Target, di-trans,poly-cis-decaprenylcistransferase from Actinomycetota: MRKIFQRRVQLAETAVDNDATLVHVAIAGGSLSEWDQFESQWDQRLNELVQVVRGFGVKVLSLYPYGPDADDGRVRDVNFERSLSLGGVEIVVHSTTDGRQRICAALTNVEPSEIVTEGFLDRQLFGEAGNPDLVIVLGPANCLPASLVWELAYGEIVFVDQRWTGLSIESIEDAIQEYSLRHRRFGGVVT

Starting design, a 64-residue minibinder: GDIERFRRRLEKELDNADPKNIFYFYYIFLAMFKYLLKKGNKKELLEALEIYREFLREYERRRR

This is the structural model for those sequences.
Amino acid sequence: MRKIFQRRVQLAETAVDNDATLVHVAIAGGSLSEWDQFESQWDQRLNELVQVVRGFGVKVLSLYPYGPDADDGRVRDVNFERSLSLGGVEIVVHSTTDGRQRICAALTNVEPSEIVTEGFLDRQLFGEAGNPDLVIVLGPANCLPASLVWELAYGEIVFVDQRWTGLSIESIEDAIQEYSLRHRRFGGVVT
Amino acid sequence: GDIERFRRRLEKELDNADPKNIFYFYYIFLAMFKYLLKKGNKKELLEALEIYREFLREYERRRR
């Protein structure tokens, strides 16, 4: 029997504080082929995502593909790597489909005198943003995306059973609300 | 040593043939990787990443 990330139990409570620790949100979903097919709508998608996440106080939004592109057995060689600021949110888009490669790159460039620590790795992978607090994984459910390795180390994972091309913004809102409810169960109460 | 122990643990989980064990592989890897980070040994960290990748590929192949 497998052990899974925790599930939210039902809560009937007033929303008191749902933004205390949500600084960095990561979304993993879509193949590079799906991203390429969605290219003409990328700017609108980014604006929509920013409007939602900024409403919860998010400062950094990281986007990752789900994993290696295996659609039709073809690999699309496209570059979506970019970093931009939009609506007060820093957006980082990654094209590397293998989270192992990001760690390998960080470790390969270590000078002989440097000490490899979690802090060093965090700075190499996330800069000032730090580890994602929430990782939203788009469908298909029940699989960990190959694009994320260290990115999953500390964040809570919420699955959204939608594809990148059909993603509704309400589903992102729902995922953040689920995170907030989970956080209240583990965090302190503010009065 | 530590790397051989890590490989054997992943092989055991893979042999149990539960297609929903992907999170166990990640948690086993994460625990080992955090341990190796405390040691600071770059070669072992890189080897652990490769072992994890090998097992993820095998896991995906068995699911199909």
């Amino acid at each position: 029997m497998r052990k899974i990330f925790q599930r939210r139990v039902q809560l009937a409570e007033t929303a008191v504080d749902n933004d205390a620790t949500l600084v960095h949100v990561a979304i993993a979903g879509g193949s590079l082929s799906e991203w390429d097919q969605f290219e003409s709508q990328w700017d609108q998608r980014l604006n929509e995502l920013v409007q939602v996440v900024r409403g919860f106080g998010v400062k950094v939004l990281s986007l990752y593909p789900y994993g290696p592109d295996a659609d039709d057995g073809r690999v699309r060689d496209v570059n979506f790597e970019r970093s931009l600021s939009l609506g007060g949110v820093e957006i980082v888009v990654h094209s590397t489909t293998d989270g192992r490669q990001r760690i390998c790159a960080a470790l390969t460039n270590v000078e002989p005198s440097e000490i490899v620590t979690e802090g060093f790795l965090d700075r190499q992978l996330f800069g000032e943003a730090g580890n994602p607090d929430l990782v939203i994984v788009l469908g298909p459910a029940n699989c960990l995306p190959a694009s994320l390795v260290w990115e999953l180390a500390y964040g809570e994972i919420v699955f959204v059973d939608q594809r990148w091309t059909g993603l509704s913004i309400e589903s992102i809102e729902d995922a953040i609300q689920e995170y907030s409810l989970r956080h209240r169960r583990f965090g302190g109460v503010v009065t | 040593g530590d790397i051989e122990r890590f490989r054997r643990r992943l092989e055991k989980e893979l042999d149990n043939a539960d297609p929903k064990n992907i999170f166990y592989f990640y948690y086993i890897f994460l625990a080992m990787f955090k341990y190796l980070l405390k040691k600071g040994n770059k070669k072992e960290l890189l080897e652990a990443l490769e072992i994890y990748r090998e097992f993820l590929r095998e896991y995906e192949r068995r699911r199909r």

The site is a largely hydrophobic surface of the target, formed by helical residues (including R100, I103, L107, V149 and W150), loop residues (including V116 and L144) and a strand carrying F159. In the starting design, binder helix 2 runs from target L144 and F159 past V149 to W150, while binder helix 3 lies along the target stretch from R100 to V110. All structures and binding effects described here are computed, and experiments would be needed to confirm them. Each candidate is built on the running best, initially the starting design, and compared with it.

## Candidate 1: F23N

Binder F23, in helix 2, rests against target I4, L144 and F159. The F23N variant of the binder is predicted to lose a great deal of affinity and is set aside. N23 still touches target L144 and hydrogen-bonds to its backbone, but no longer reaches I4 or F159. The salt bridge from binder E50 to target R100 also disappears. A small polar amide probably cannot replace a phenyl ring on this nonpolar patch.

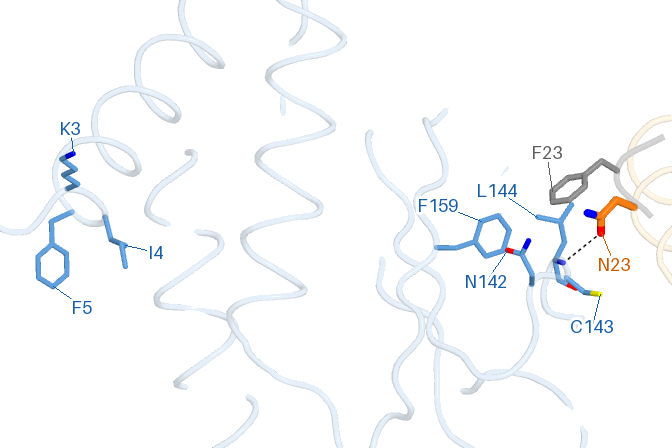
F23N near target I4, L144 and F159, with the old side chain in gray, the new one in orange and target residues in blue. Each close-up shows one of several predicted models, with close polar atoms joined by dashes; a bond that most other predictions lack is treated as absent in the text.

## Candidate 2: F33L

Binder F33, farther along helix 2, lies against target W150. In predicted binding, F33L versus the running best gives a large advantage to the running best. The variant cannot be placed reliably on the target, so its contacts are unknown. Leucine is still hydrophobic, which suggests that the shape of the phenyl ring matters beside the target's indole.

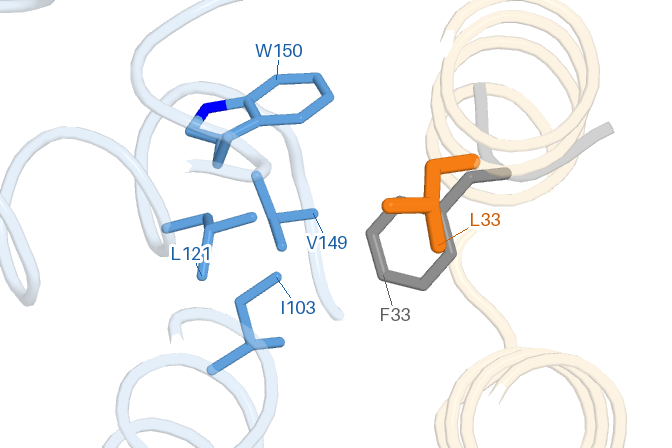
F33L with target I103, L121, V149 and W150.

## Candidate 3: F23Y

This substitution adds a hydroxyl to the binder ring that meets target I4, L144 and F159. Taken alone, the F23Y variant is expected to bind less tightly than the running best, and it is not kept. Y23 retains only the contact with target L144. The hydroxyl may be awkward in these nonpolar surroundings, while the retained ring could explain why the penalty is milder than for asparagine.

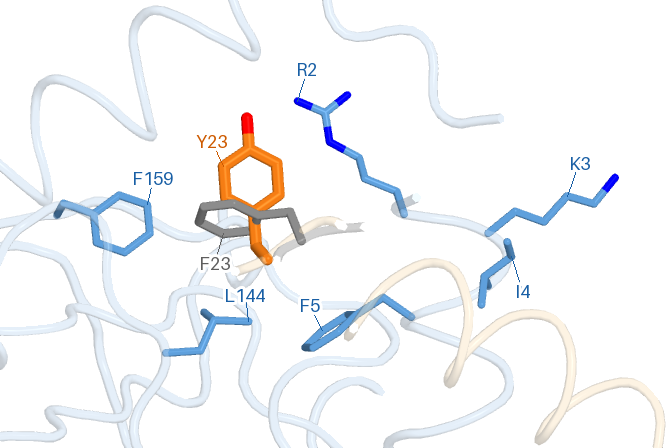
F23Y with target I4, L144, F159 and nearby residues.

## Candidate 4: E50Y

Binder E50, in helix 3, forms a salt bridge with target R100. The E50Y variant loses much of its computed affinity and is discarded. Y50 makes no lasting contact with the target. The likely cost is the removal of a negative charge opposite the arginine, which also has the binder's positively charged R53 close by.

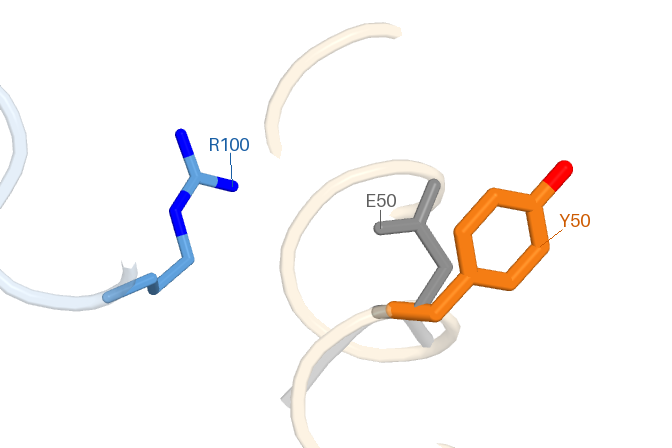
E50Y with target R100.

## Candidate 5: L45Y

Binder L45, in helix 3, sits against V116 in a target loop. Between L45Y and the running best, modelled binding strongly favors the running best. No dependable bound arrangement emerges for the variant. One possibility is that the long, rigid phenol does not fit the space that leucine occupies.

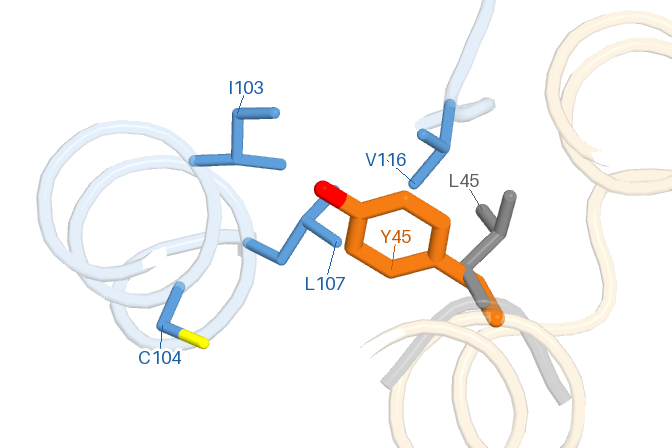
L45Y, overlaid on the earlier design's pose, with target I103, C104, L107 and V116.

## Candidate 6: N21W

Binder N21 lies in the loop before helix 2 and has no persistent contact with the target. On its own, N21W is predicted to make binding much weaker than that of the running best, and it is dropped. W21 does not engage the target either, so the contacts do not explain the result. An effect on the loop's conformation is conceivable.

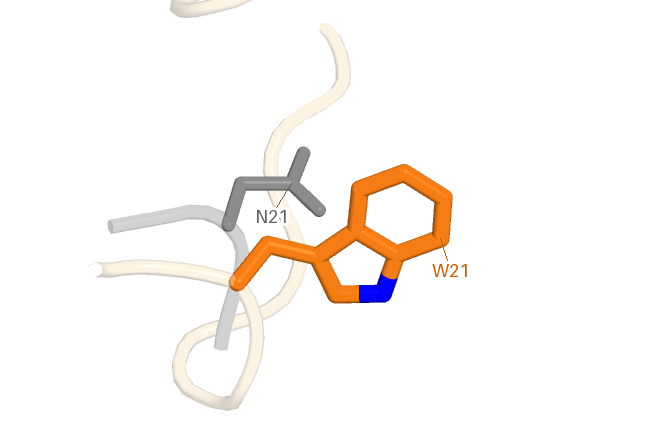
N21W, with the old binder overlaid on the new pose and no target residue near enough to draw.

## Candidate 7: Y52V

Binder Y52, in helix 3, only grazes target V149. The Y52V variant is predicted to suffer a large loss of affinity and is not retained. Its position on the target is uncertain. So light a contact hardly accounts for the loss; tyrosine may support the binder's own packing, and β-branched valine is also a poor helix former.

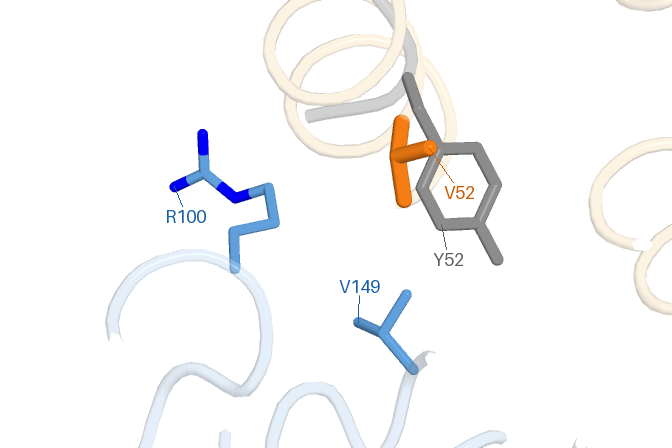
Y52V with target R100 and V149.

## Candidate 8: E50S

Serine replaces the binder glutamate that pairs with target R100. E50S versus the running best leaves the running best far ahead in computed binding. The modelled complex is too uncertain for contacts to be assigned. Small serine and bulky tyrosine both lack the carboxylate, which points to charge as the common cause.

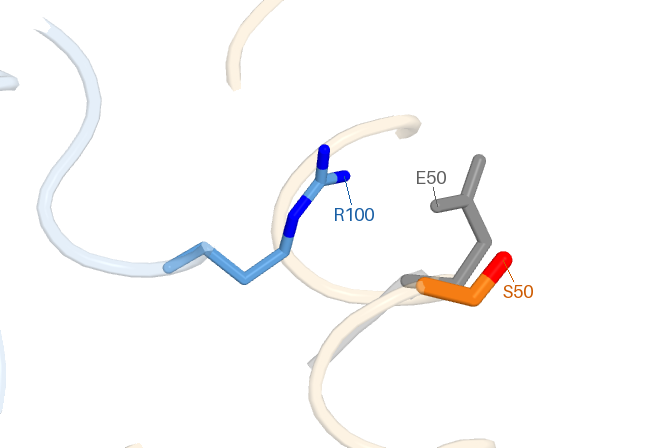
E50S with target R100.

## Candidate 9: E50Q

Glutamine keeps the approximate size and shape of binder E50, the salt-bridge partner of target R100, but is neutral. Taken alone, the E50Q variant is expected to bind far less tightly than the running best, so E50 stays. No well-defined complex is obtained. This close substitution strengthens the inference that the negative charge is what matters here.

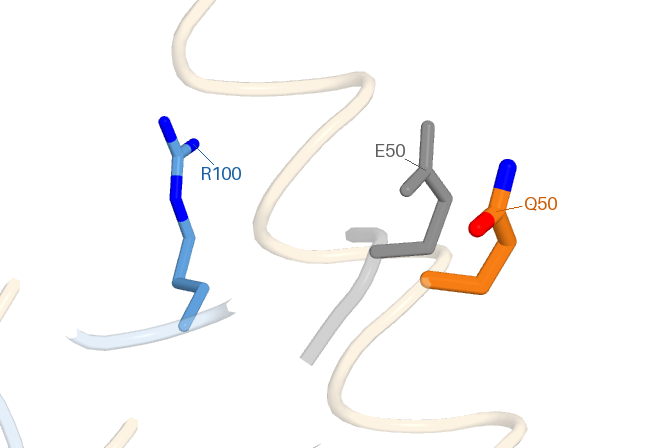
E50Q with target R100.

## Candidate 10: N16K

Binder N16 is a loop residue with no stable contact to the target. The N16K variant of the binder is predicted to gain affinity and becomes the running best. K16 likewise makes no sustained contact, although binder F23 now also reaches target I157. The benefit is presumably indirect, perhaps through loop conformation or surface charge.

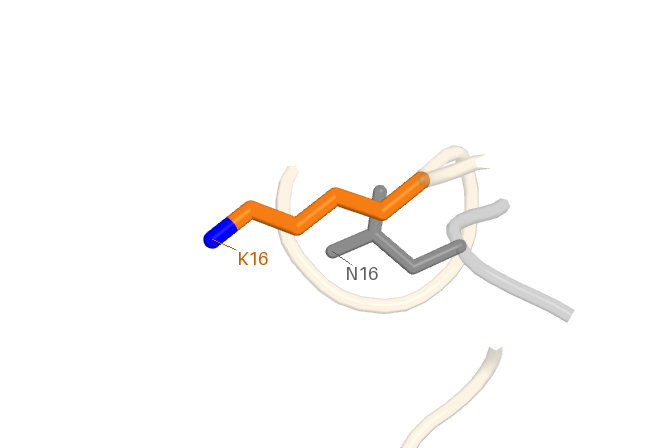
N16K, with no target residue close enough to be shown.

## Candidate 11: F33V

In the N16K design, binder F33 contacts target I103 and W150. When F33V is set against the running best, predicted binding favors the running best by a wide margin. The variant has no trustworthy placement on the target. Like leucine, valine lacks the flat aromatic face that probably suits this spot, and it may also weaken helix 2.

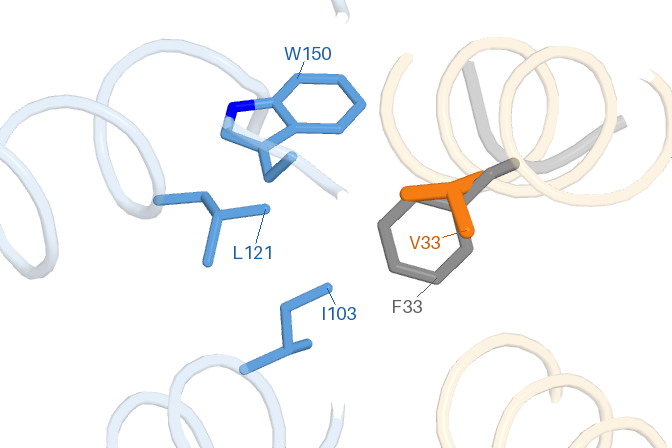
F33V with target I103, L121 and W150.

## Candidate 12: M32F

Binder M32 belongs to helix 2 but does not consistently touch the target. Taken alone, the M32F substitution is expected to give tighter binding than the running best, and N16K+M32F is carried forward. F32 has no steady partner on the target either. Elsewhere, the backbone of target A153 gains a hydrogen bond from binder K34 and loses that from binder Y26, while binder K42 stops packing against target L107. Phenylalanine may alter the binder's internal packing and so adjust how helix 2 sits.

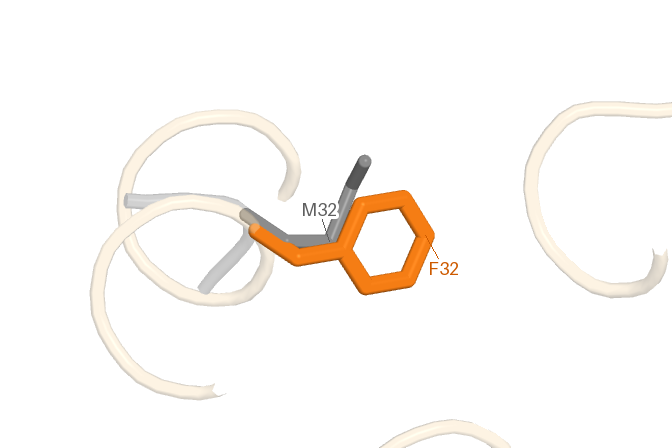
M32F, with no target residue within drawing range.

## Candidate 13: F29M

Binder F29, in helix 2, presses against target V149. The F29M variant shows a steep fall in computed affinity and is left behind. How it would sit on the target is unresolved. Flexible methionine may be a poor substitute for a rigid ring, either against the target valine or within the binder.

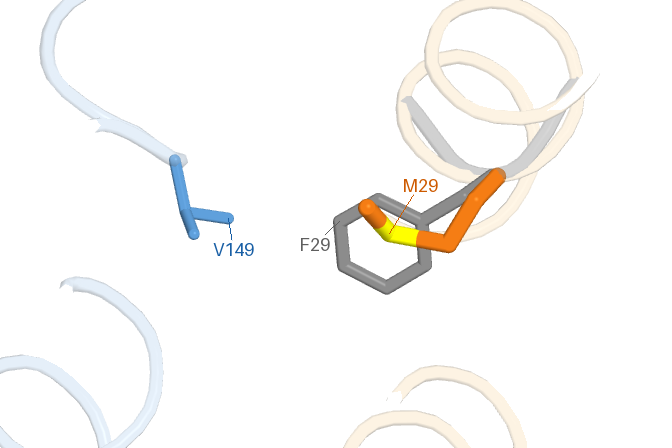
F29M, overlaid on the earlier design's pose, with target V149.

## Candidate 14: L45V

This substitution shortens the binder side chain that meets target V116. For L45V versus the running best, the predicted binding advantage lies heavily with the running best. V45 loses target V116 and only brushes L107. New contacts arise from binder F33, L37 and K42 to target L121, T117 and L107, respectively, but evidently do not compensate. Valine is probably too short to fill leucine's place.

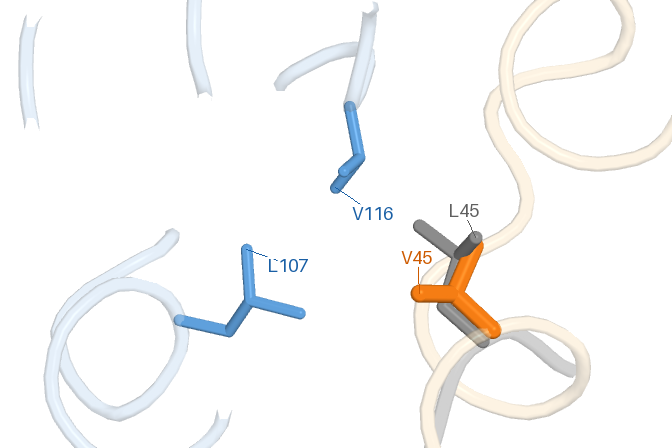
L45V with target L107 and V116.

## Candidate 15: F33W

Tryptophan enlarges the binder ring that lies against target W150. Considered alone, the F33W variant is predicted to bind much less tightly than the running best and is not adopted. Its bound geometry cannot be established. Together with the leucine and valine results, this suggests that the position needs phenylalanine's particular size and shape, with neither hydrophobicity nor aromaticity sufficient.

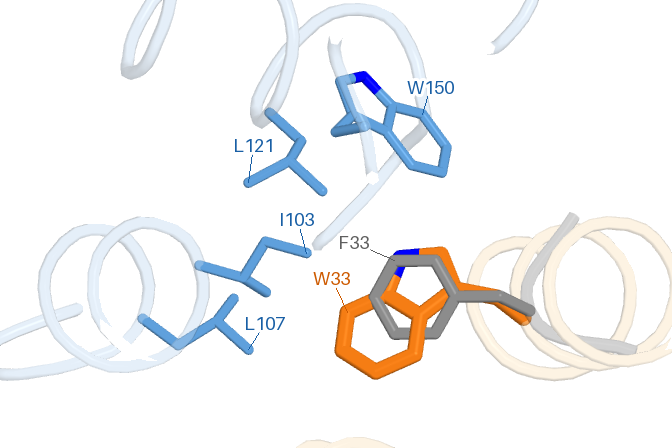
F33W with target I103, L107, L121 and W150.

## Candidate 16: K34I

Binder K34, in helix 2, lies along target W150 and Y154 and hydrogen-bonds to the backbone of A153. The K34I variant loses a great deal of modelled affinity, so lysine is kept. I34 touches target E118 and W150, but the Y154 contact and the hydrogen bond are gone, as is a main-chain hydrogen bond between binder G40 and target V116. Lysine probably fits because its long methylene chain can lie against aromatic rings while its amine reaches a carbonyl.

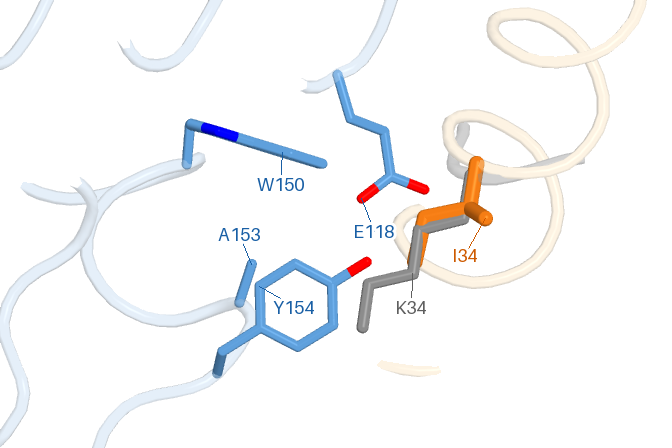
K34I with target E118, W150, A153 and Y154.

## Candidate 17: L45Y

Tyrosine again replaces the binder leucine facing target V116, now in the N16K+M32F background. L45Y versus the running best gives a large advantage in predicted binding to the running best. As in candidate 5, no reliable complex emerges. With both a larger and a smaller residue disfavored, a close steric fit at this position is the likely explanation.

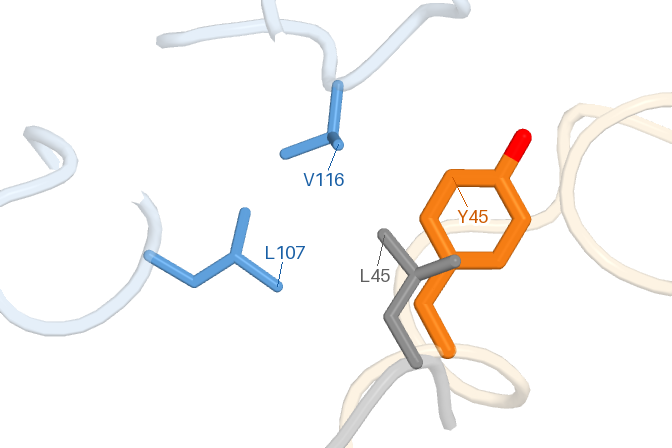
L45Y with target L107 and V116.

## Final design and preferences of the target

The best design overall is N16K+M32F: GDIERFRRRLEKELDKADPKNIFYFYYIFLAFFKYLLKKGNKKELLEALEIYREFLREYERRRR

It is predicted to bind far better than the starting design, and its interface is modelled with confidence.

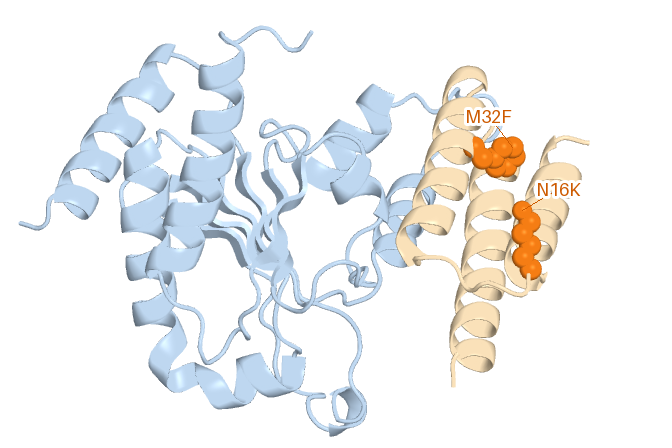
The final complex, with the target in pale blue, the binder in pale orange and the side chains changed by N16K+M32F as orange spheres.

The predictions favor a binder whose helix 2 presents an aromatic face: F23 against target C143, L144 and F159, F29 against target V149, and F33 against target W150. Phenylalanine is preferred to every alternative tried at these positions. Binder position 34 favors lysine, which combines packing on target W150 and Y154 with a hydrogen bond to the A153 backbone. In helix 3, position 45 favors leucine against target V116. Position 50 favors glutamate near target R100, although the starting salt bridge is not a steady feature of the final model.

Binder I22, Y26, L30, L37, L46, L49 and R53 supply further packing, and Y26, G40 and K42 hydrogen-bond to the target backbone. None of these was varied, so their tolerance is unknown.

The predictions argue against adding polarity at binder position 23, reshaping 29, 33 or 45, placing isoleucine at 34, or neutralizing 50. Both predicted gains, K16 and F32, come from positions without steady target contact, yet N21W and Y52V show that little or no contact does not make a position safe to change. The favored design preserves the existing contact residues, along with N21 and Y52, and carries lysine at 16 and phenylalanine at 32.